# Fitting a minibinder helix to a DSBA oxidoreductase

A phenylalanine on a loop, flanked by lysine and asparagine, marks this site on a DSBA oxidoreductase from Bacteroidota. Nearby, side chains from the target's strands and helices form a nonpolar patch.

Target sequence: MSLKPAVSKTDHIQGKKDSDIVIVEYGDYQCPYCGAAYPVLKEMMKKYGSKIQFVFRNFPLSEMHQYARPAAIAAEAAALQGKFWEMHDAIYENQEYLSEAFLLELAEKLELDPHQFNTDIKKLEVATKIDSDFESGIMSGVNGTPSLFVNGRKFNGSPEDLLQLMSEIAK

The binder has 81 residues and faces the site with its first helix.

Starting binder sequence: SNVRTPAEKAQDQEAVRLNLYIGFAKRGVDEYDERRDELDEDEERDYRRLKREAIKALQKLIELDGGDEALYRRRIAELRQ

Folding the sequences together gives this model.
């Protein structure tokens, strides 16, 4: 199954934006497997980030995880103030404490404007981004999280397997 | 994907491996291109090796993928310059 849609300017991108290697993660901020994947992918970006365009797309499993969608909303609201990746990192680094109150604490620690943040979490464009990401995951064949794509092709291994494969190729 | 045979899954994973390899090799070529006139003998050898290996990997993708052939052939032509 190919990635649908392809990565565009509307995606949250870190690493090398014009890279020939594009990695997309579909993730859920409350998923324990995504939490375990986070430090592995962070290490991948530390080692190979100059060669990688890394993209995160929301795939909240809201029926299983009551704070997955609230966390996604918080990250997208932070994006409207230019701090998507800071909130993204803070959420996964504190995954075990997730609550709506805790997400507000993270916004304060990141020095987001609190009036703007409280307005932005209610915006249709934030909800639409998350729903669009989720639909794109469904269309791309995502059936669980985390799900990784390399240059539009679904990777059928763990984040650890991907990191190992990159280390083998880098030599 | 979930509905693919074991052989098709192996082919998909080989395509992922080839794409990663091309990306690493292309990045190395681009770094040498930035100082193309300043390469020593070992760097010149490595530069040409990276180009040949990237071309081979692209040719393998054409055999596997078929659908992106025009893109892969354009990239081969760029590497041959």
């Amino acid at each position: 199954m190919s990635l649908k849609p392809a990565v565009s300017k509307t995606d949250h991108i870190q690493g090398k934006k014009d890279s020939d290697i594009v990695i997309v993660e579909y993730g859920d901020y409350q998923c324990p497997y995504c939490g375990a994947a986070y430090p592995v992918l962070k290490e991948m970006m530390k080692k190979y980030g100059s060669k990688i365009q890394f993209v995160f797309r929301n795939f909240p499993l809201s029926e299983m995880h009551q704070y997955a969608r609230p966390a996604a909303i918080a990250a997208e609201a932070a994006a409207l103030q230019g701090k998507f990746w800071e909130m993204h990192d803070a959420i996964y680094e504190n995954q075990e404490y997730l609550s709506e109150a805790f997400l507000l604490e993270l916004a304060e620690k990141l020095e987001l404007d609190p009036h703007q943040f409280n307005t932005d979490i209610k915006k249709l464009e934030v909800a639409t981004k998350i729903d669009s990401d989720f639909e794109s995951g469904i269309m791309s064949g995502v059936n669980g999280t985390p799900s990784l794509f390399v240059n539009g092709r679904k990777f059928n291994g763990s984040p650890e397997d991907l990191l190992q494969l990159m280390s083998e190729i880098a030599k | 994907s979930n509905v693919r045979t074991p052989a098709e899954k192996a082919q998909d994973q080989e395509a992922v491996r080839l794409n990663l390899y091309i990306g690493f090799a292309k990045r190395g070529v681009d770094e040498y291109d930035e100082r193309r006139d300043e390469l020593d003998e070992d760097e010149e050898r490595d530069y040409r090796r990276l180009k040949r290996e990237a071309i081979k990997a692209l040719q393998k993708l054409i055999e596997l993928d078929g659908g992106d052939e025009a893109l892969y052939r354009r990239r081969i032509a760029e590497l041959r310059q």

Every structure and binding outcome here is predicted by computer, and none is measured. Each mutant is compared with the parent, the best design up to that point. Edits are always in the binder.

## The target's loop around Asn156

Binder Gln13 rests against target Asn156 and hydrogen-bonds to its backbone. What does histidine in place of Gln13 do?

Prediction: The mutant is far less likely to bind, by the model. His13 touches target Phe155 but loses the bond to Asn156, perhaps because a rigid ring cannot put its polar atoms where the amide does.

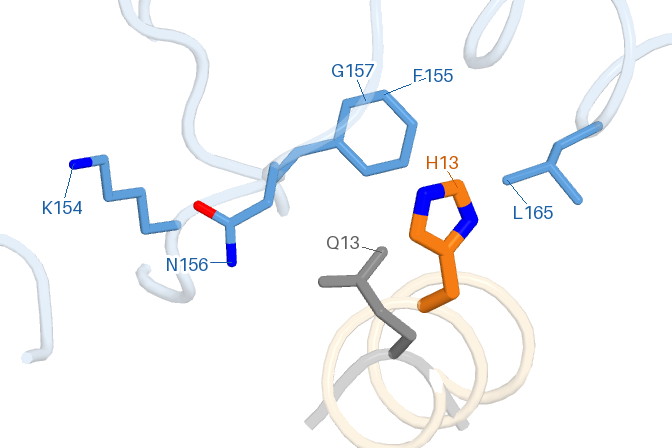
Histidine (orange) in place of Gln13 (gray), with target residues in blue, including Phe155 and Asn156. Only one of the repeated predictions is pictured each time, with dashes for its possible hydrogen bonds; the text follows the consensus of the predictions, so the two can differ.

Binder Gln13 holds the loop, while Phe24 lies among target Ile21, Tyr48, Lys51, Met166, Ile169 and Ala170. What follows from leucine in place of Gln13 together with asparagine in place of Phe24?

Prediction: A large predicted loss, with no reliable placement of the binder. Leucine's side chain cannot hydrogen-bond, and asparagine is small and polar for a mostly oily surface, so either edit could be responsible.

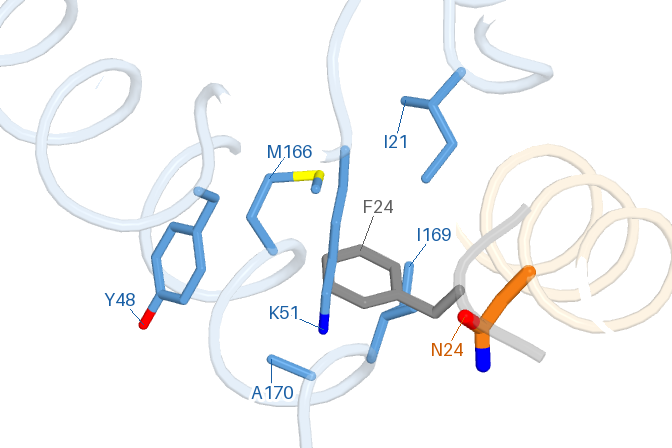
Asparagine in place of Phe24, with target Ile21, Tyr48, Met166 and Ile169.

Asparagine carries the same amide that binder Gln13 offers to the backbone of target Asn156, on a shorter side chain. How does asparagine in place of Gln13 fare?

Prediction: This mutant is more likely to bind, by the model, and becomes the parent. Asn13 keeps the backbone bond and touches both Phe155 and Asn156 of the target. Binder Lys9 and Asp12 now reach Asn156 too, suggesting that the shorter amide lets the helix sit more snugly against the loop.

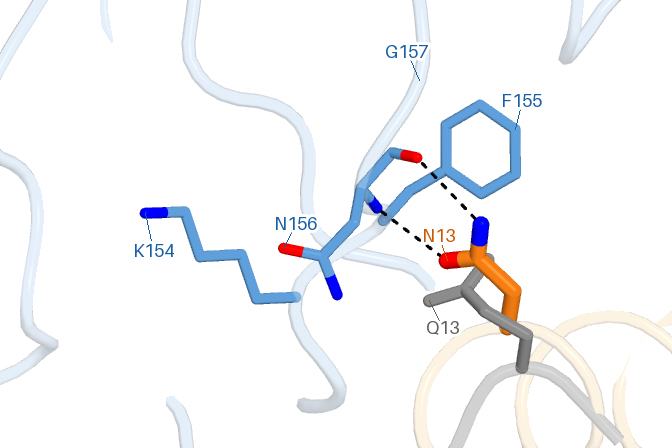
Asparagine in place of Gln13, beside target Phe155 and Asn156.

## Target Arg153 and the rim of the site

Asp65, in a binder loop, has no consistent contact with the target. Does glycine in place of Asp65 matter?

Prediction: It brings a predicted gain and is carried forward. The Gly65 backbone hydrogen-bonds to target Arg153, possibly because glycine's flexibility lets the loop turn toward the arginine.

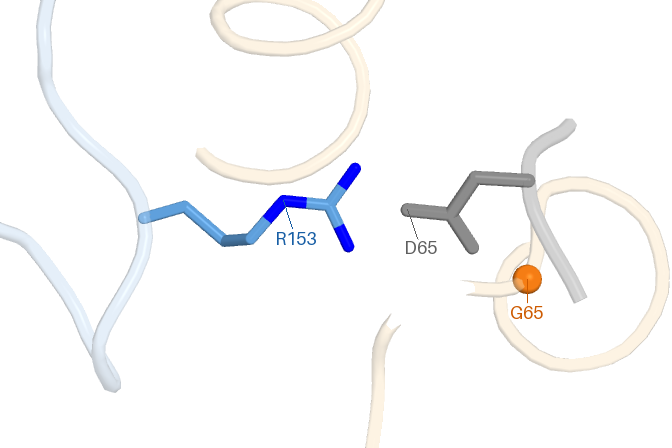
Glycine in place of Asp65, near target Arg153.

Binder Asn13 bonds to target Asn156, while binder Arg27 lies against the positively charged target Lys16 and Lys51. What happens with histidine in place of Asn13 and methionine in place of Arg27?

Prediction: The pair gives a large predicted loss. Met27 touches target Ile21 and Lys51 without the charge conflict, but His13 retains only target Phe155, and binder Lys9 no longer nestles against Asn156. Histidine's earlier result at position 13 makes it the likelier cause.

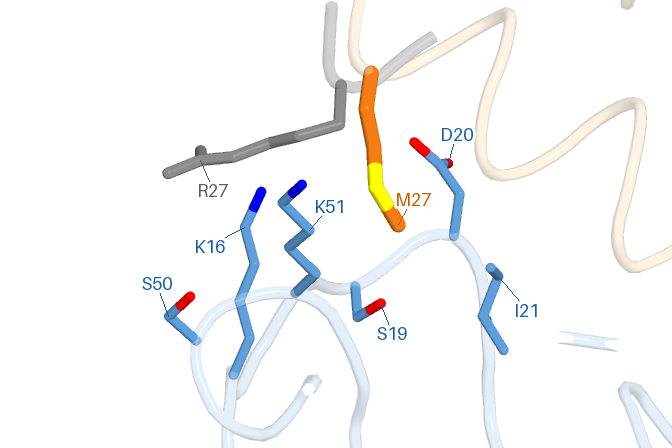
Methionine in place of Arg27, with target Lys16, Ile21 and Lys51.

Binder Arg17 leans on target Leu165, and binder Tyr21 on target Ile169. What comes of tyrosine in place of Arg17 with leucine in place of Tyr21?

Prediction: The mutant is about as likely to bind, by the model, so the parent stays. Tyr17 reaches both target residues, while Leu21 only grazes Ile169. One ring may be making up for the removal of the other.

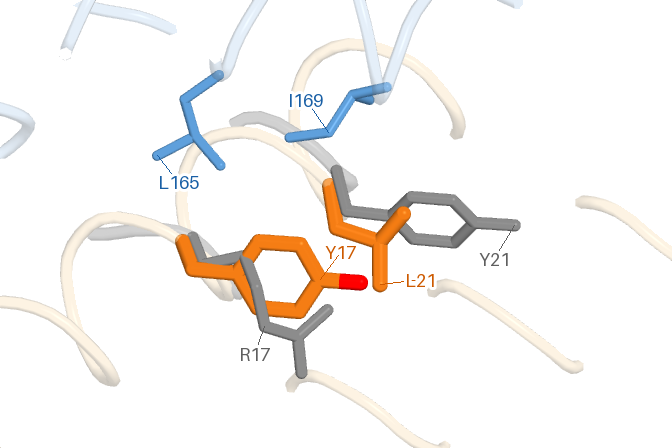
Tyrosine in place of Arg17 and leucine in place of Tyr21, with target Leu165 and Ile169.

Binder Lys9 touches target Asn156 and bonds to it through its own backbone, and binder Asn19 hydrogen-bonds to target Asn151. What is the effect of serine in place of Lys9 and threonine in place of Asn19?

Prediction: A predicted loss. Both new residues still touch their partners, but both hydrogen bonds disappear, and binder Leu20 loses target Val150. The missing bonds probably contribute, though the two edits cannot be judged separately.

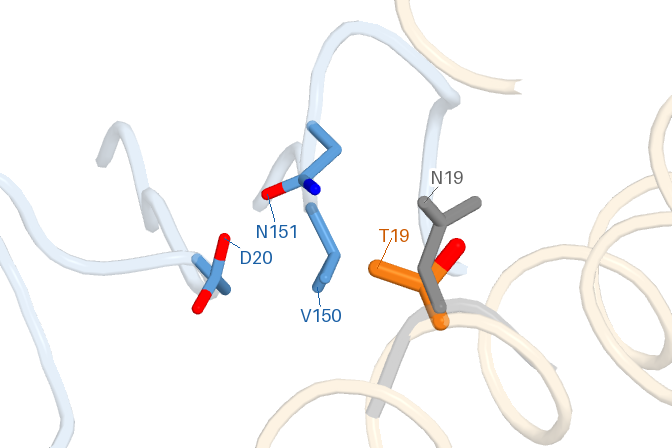
Threonine in place of Asn19, with target Asp20, Val150 and Asn151.

## The nonpolar patch and the adjoining loop

Binder Leu20 sits among target Ile21, Val150, Leu165, Met166 and Ile169. How does phenylalanine in place of Leu20 compare?

Prediction: By the model, binding is far less likely. No dependable pose emerges, so there are no new contacts to read. The ring may be too bulky for a space that suits leucine.

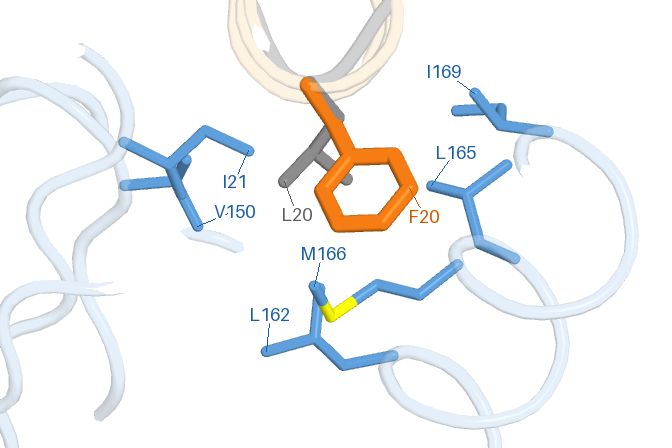
Phenylalanine in place of Leu20, laid onto the parent's pose among target Ile21, Val150, Leu165, Met166 and Ile169.

In the parent, Asn13 touches target Phe155 and bonds to both the backbone and side chain of target Asn156. With Gly65 now present, what does glutamine in place of Asn13 do?

Prediction: Returning to glutamine is a predicted loss. It bonds to the backbones of target Lys154 and Asn156 but gives up the side-chain bond, while binder Val16 and Arg17 lose target Arg153 and Leu165, respectively. The extra length may nudge the helix out of position.

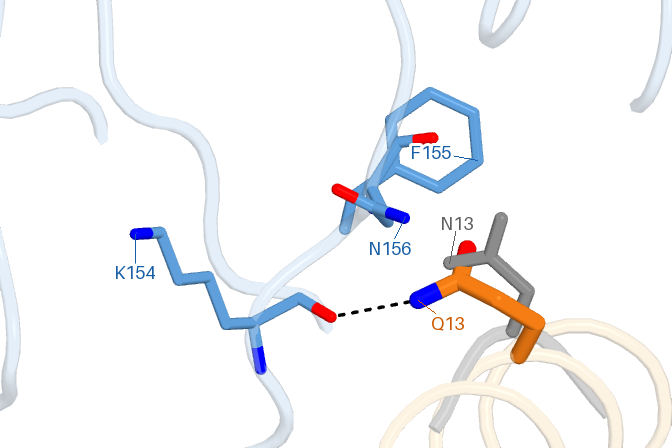
Glutamine in place of Asn13, with target Lys154, Phe155 and Asn156.

Binder Val16 is tucked against target Val150, Arg153 and Phe155, and binder Arg27 against target Lys16 and Lys51. What about tryptophan in place of Val16 with glutamine in place of Arg27?

Prediction: This mutant is far less likely to bind, by the model, and its position on the target is uncertain. Crowding by tryptophan is a plausible cause, although Gln27 may share the blame.

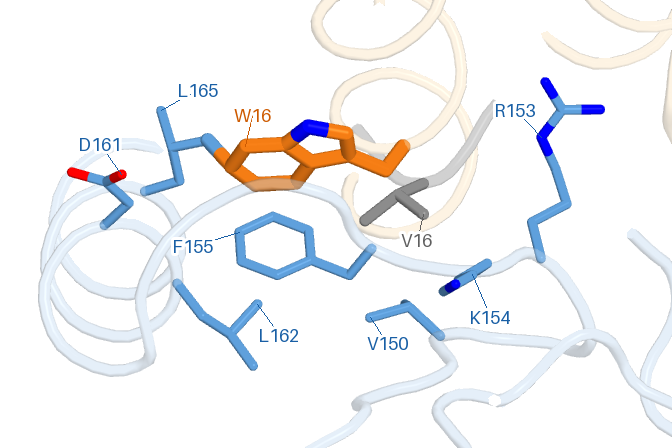
Tryptophan in place of Val16, with target Val150, Arg153 and Phe155.

The methyl group of binder Ala15 meets target Arg153. What does methionine in place of Ala15 change?

Prediction: The result is a predicted loss. Met15 still touches Arg153, which gains a salt bridge to binder Asp12 but loses its bond to binder Gly65. The longer side chain may steer the arginine away from that loop.

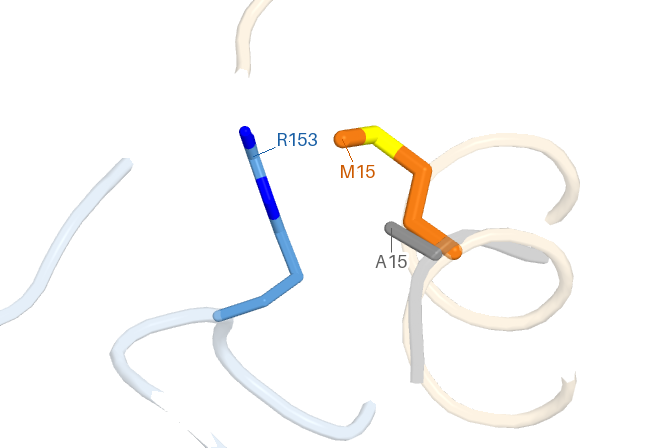
Methionine in place of Ala15, beside target Arg153.

The ring of binder Phe24 spans a surface that includes target Ile21, Tyr48, Met166 and Ile169. How does valine in place of Phe24 fare?

Prediction: It produces a large predicted loss. Val24 reaches only Ile169, suggesting that this position needs size as well as nonpolar character.

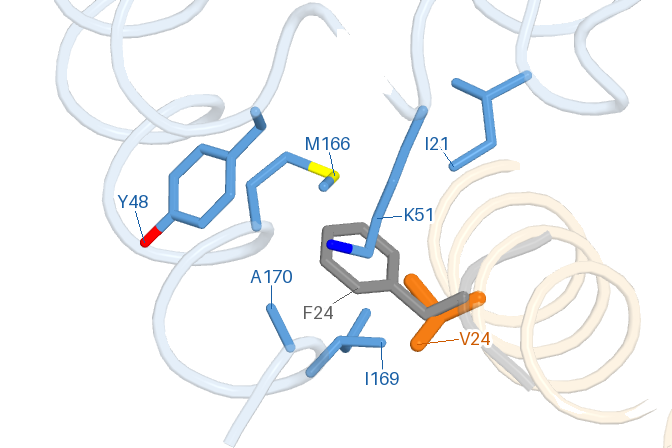
Valine in place of Phe24, with target Ile21, Tyr48, Met166 and Ile169.

Binder Leu20 contacts target Ile21 and Val150 on the strands and Leu165, Met166 and Ile169 on a helix. What follows from lysine in place of Leu20?

Prediction: Binding becomes far less likely, by the model. The binder adopts another pose, in which Lys20 just brushes target Ile138. The cost of burying a charge among nonpolar side chains probably drives the move.

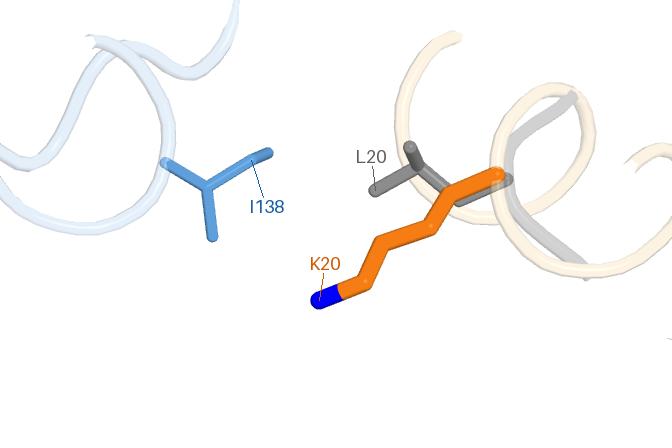
Lysine in place of Leu20, near target Ile138, with the parent laid onto the mutant's pose.

Binder Lys9 lies against target Asn156 and offers it a backbone hydrogen bond. What does asparagine in place of Lys9 do?

Prediction: There is essentially no predicted change, and the parent is kept. Asn9 preserves both interactions, as a bond made through the backbone allows. That bond is absent in the Ser9 and Thr19 mutant, however, so other side chains may not serve equally well.

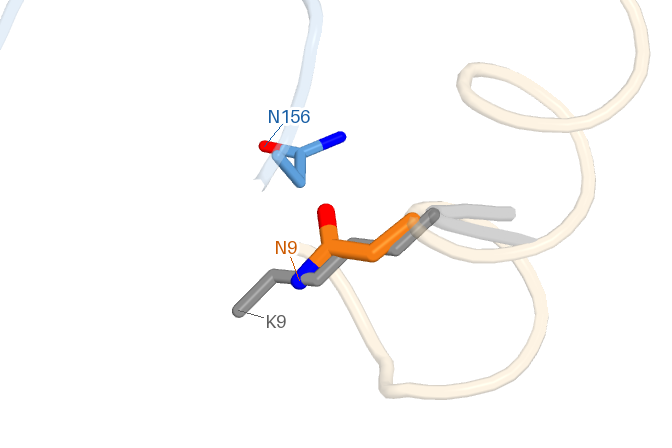
Asparagine in place of Lys9, beside target Asn156.

Binder Val16 meets target Val150, Arg153 and Phe155. What happens with threonine in place of Val16, which exchanges a methyl for a hydroxyl?

Prediction: A large predicted loss follows. Thr16 still touches Val150 and Phe155, but binder Asn13 loses its packing against the target loop and its bond to the Asn156 backbone. A hydroxyl in these oily surroundings may unsettle the neighbouring turn of the helix.

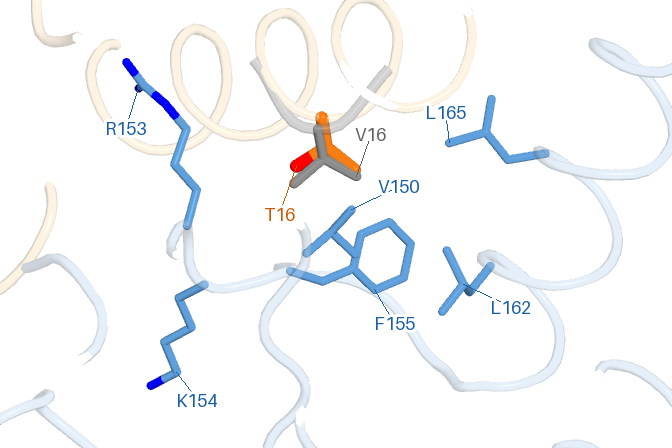
Threonine in place of Val16, with target Val150, Arg153 and Phe155.

## The two ends of the interface

Arg4, in the binder's opening loop, only skims target Met1. Binder Arg27 touches target Lys16 and Lys51, close to the former's like charge. What comes of glutamine in place of Arg4 and histidine in place of Arg27?

Prediction: The mutant is more likely to bind, by the model, and both edits are kept. Gln4 settles against Met1 and hydrogen-bonds to target Asn156. His27 retains Lys51 without the repulsion from Lys16, and binder Asp12 gains a salt bridge to target Arg153. Either edit, or both, could account for the gain.

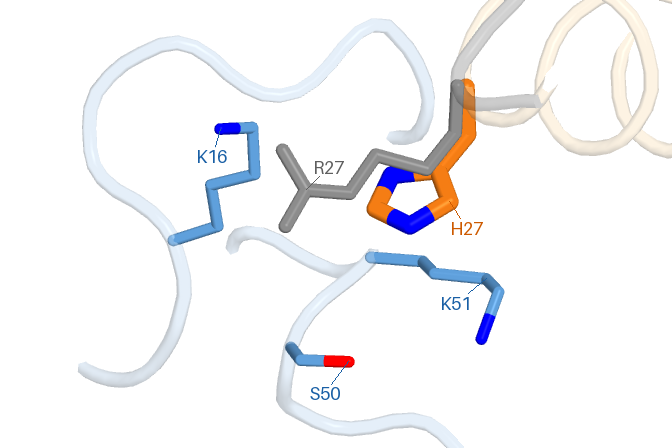
Histidine in place of Arg27, with target Lys16, Ser50 and Lys51.

## The whole interface

The best design carries Gln4, Asn13, His27 and Gly65. It has a confidently predicted interface and is far more likely to bind than the start, by the model.

Final binder sequence: SNVQTPAEKAQDNEAVRLNLYIGFAKHGVDEYDERRDELDEDEERDYRRLKREAIKALQKLIELGGGDEALYRRRIAELRQ

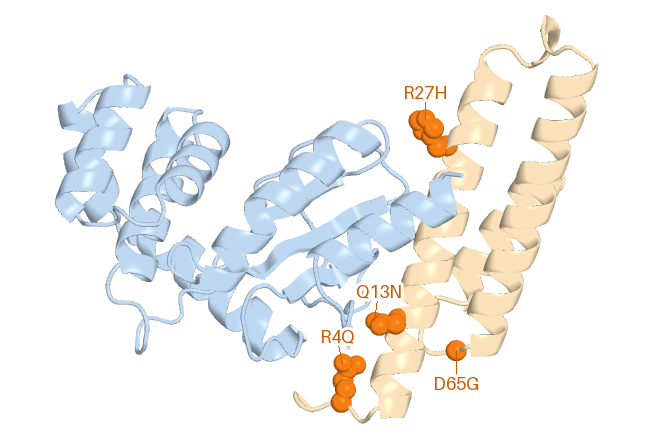
The final complex, with the target pale blue, the binder pale orange and side chains that differ from the start as orange spheres.

The predictions favor a nonpolar stripe along the binder's first helix, with each residue sized to its place: a small valine at 16 against target Val150 and Phe155, a leucine at 20 in the middle of the patch, and a broad phenylalanine at 24 reaching target Tyr48 and Met166.

Around that stripe they favor well-placed hydrogen bonds, most clearly from a short amide at binder position 13 to target Asn156. A small residue at 15 and glycine at 65 suit target Arg153, which in the final complex bonds to the backbone of neighbouring binder Gly66. On the weaker evidence of paired edits, they also favor amides at 4 and 19 and a largely uncharged histidine at 27.

The changes to avoid in the binder are histidine at 13, a long side chain at 15, polarity and probably bulk at 16, a ring or a charge at 20, and a small side chain at 24.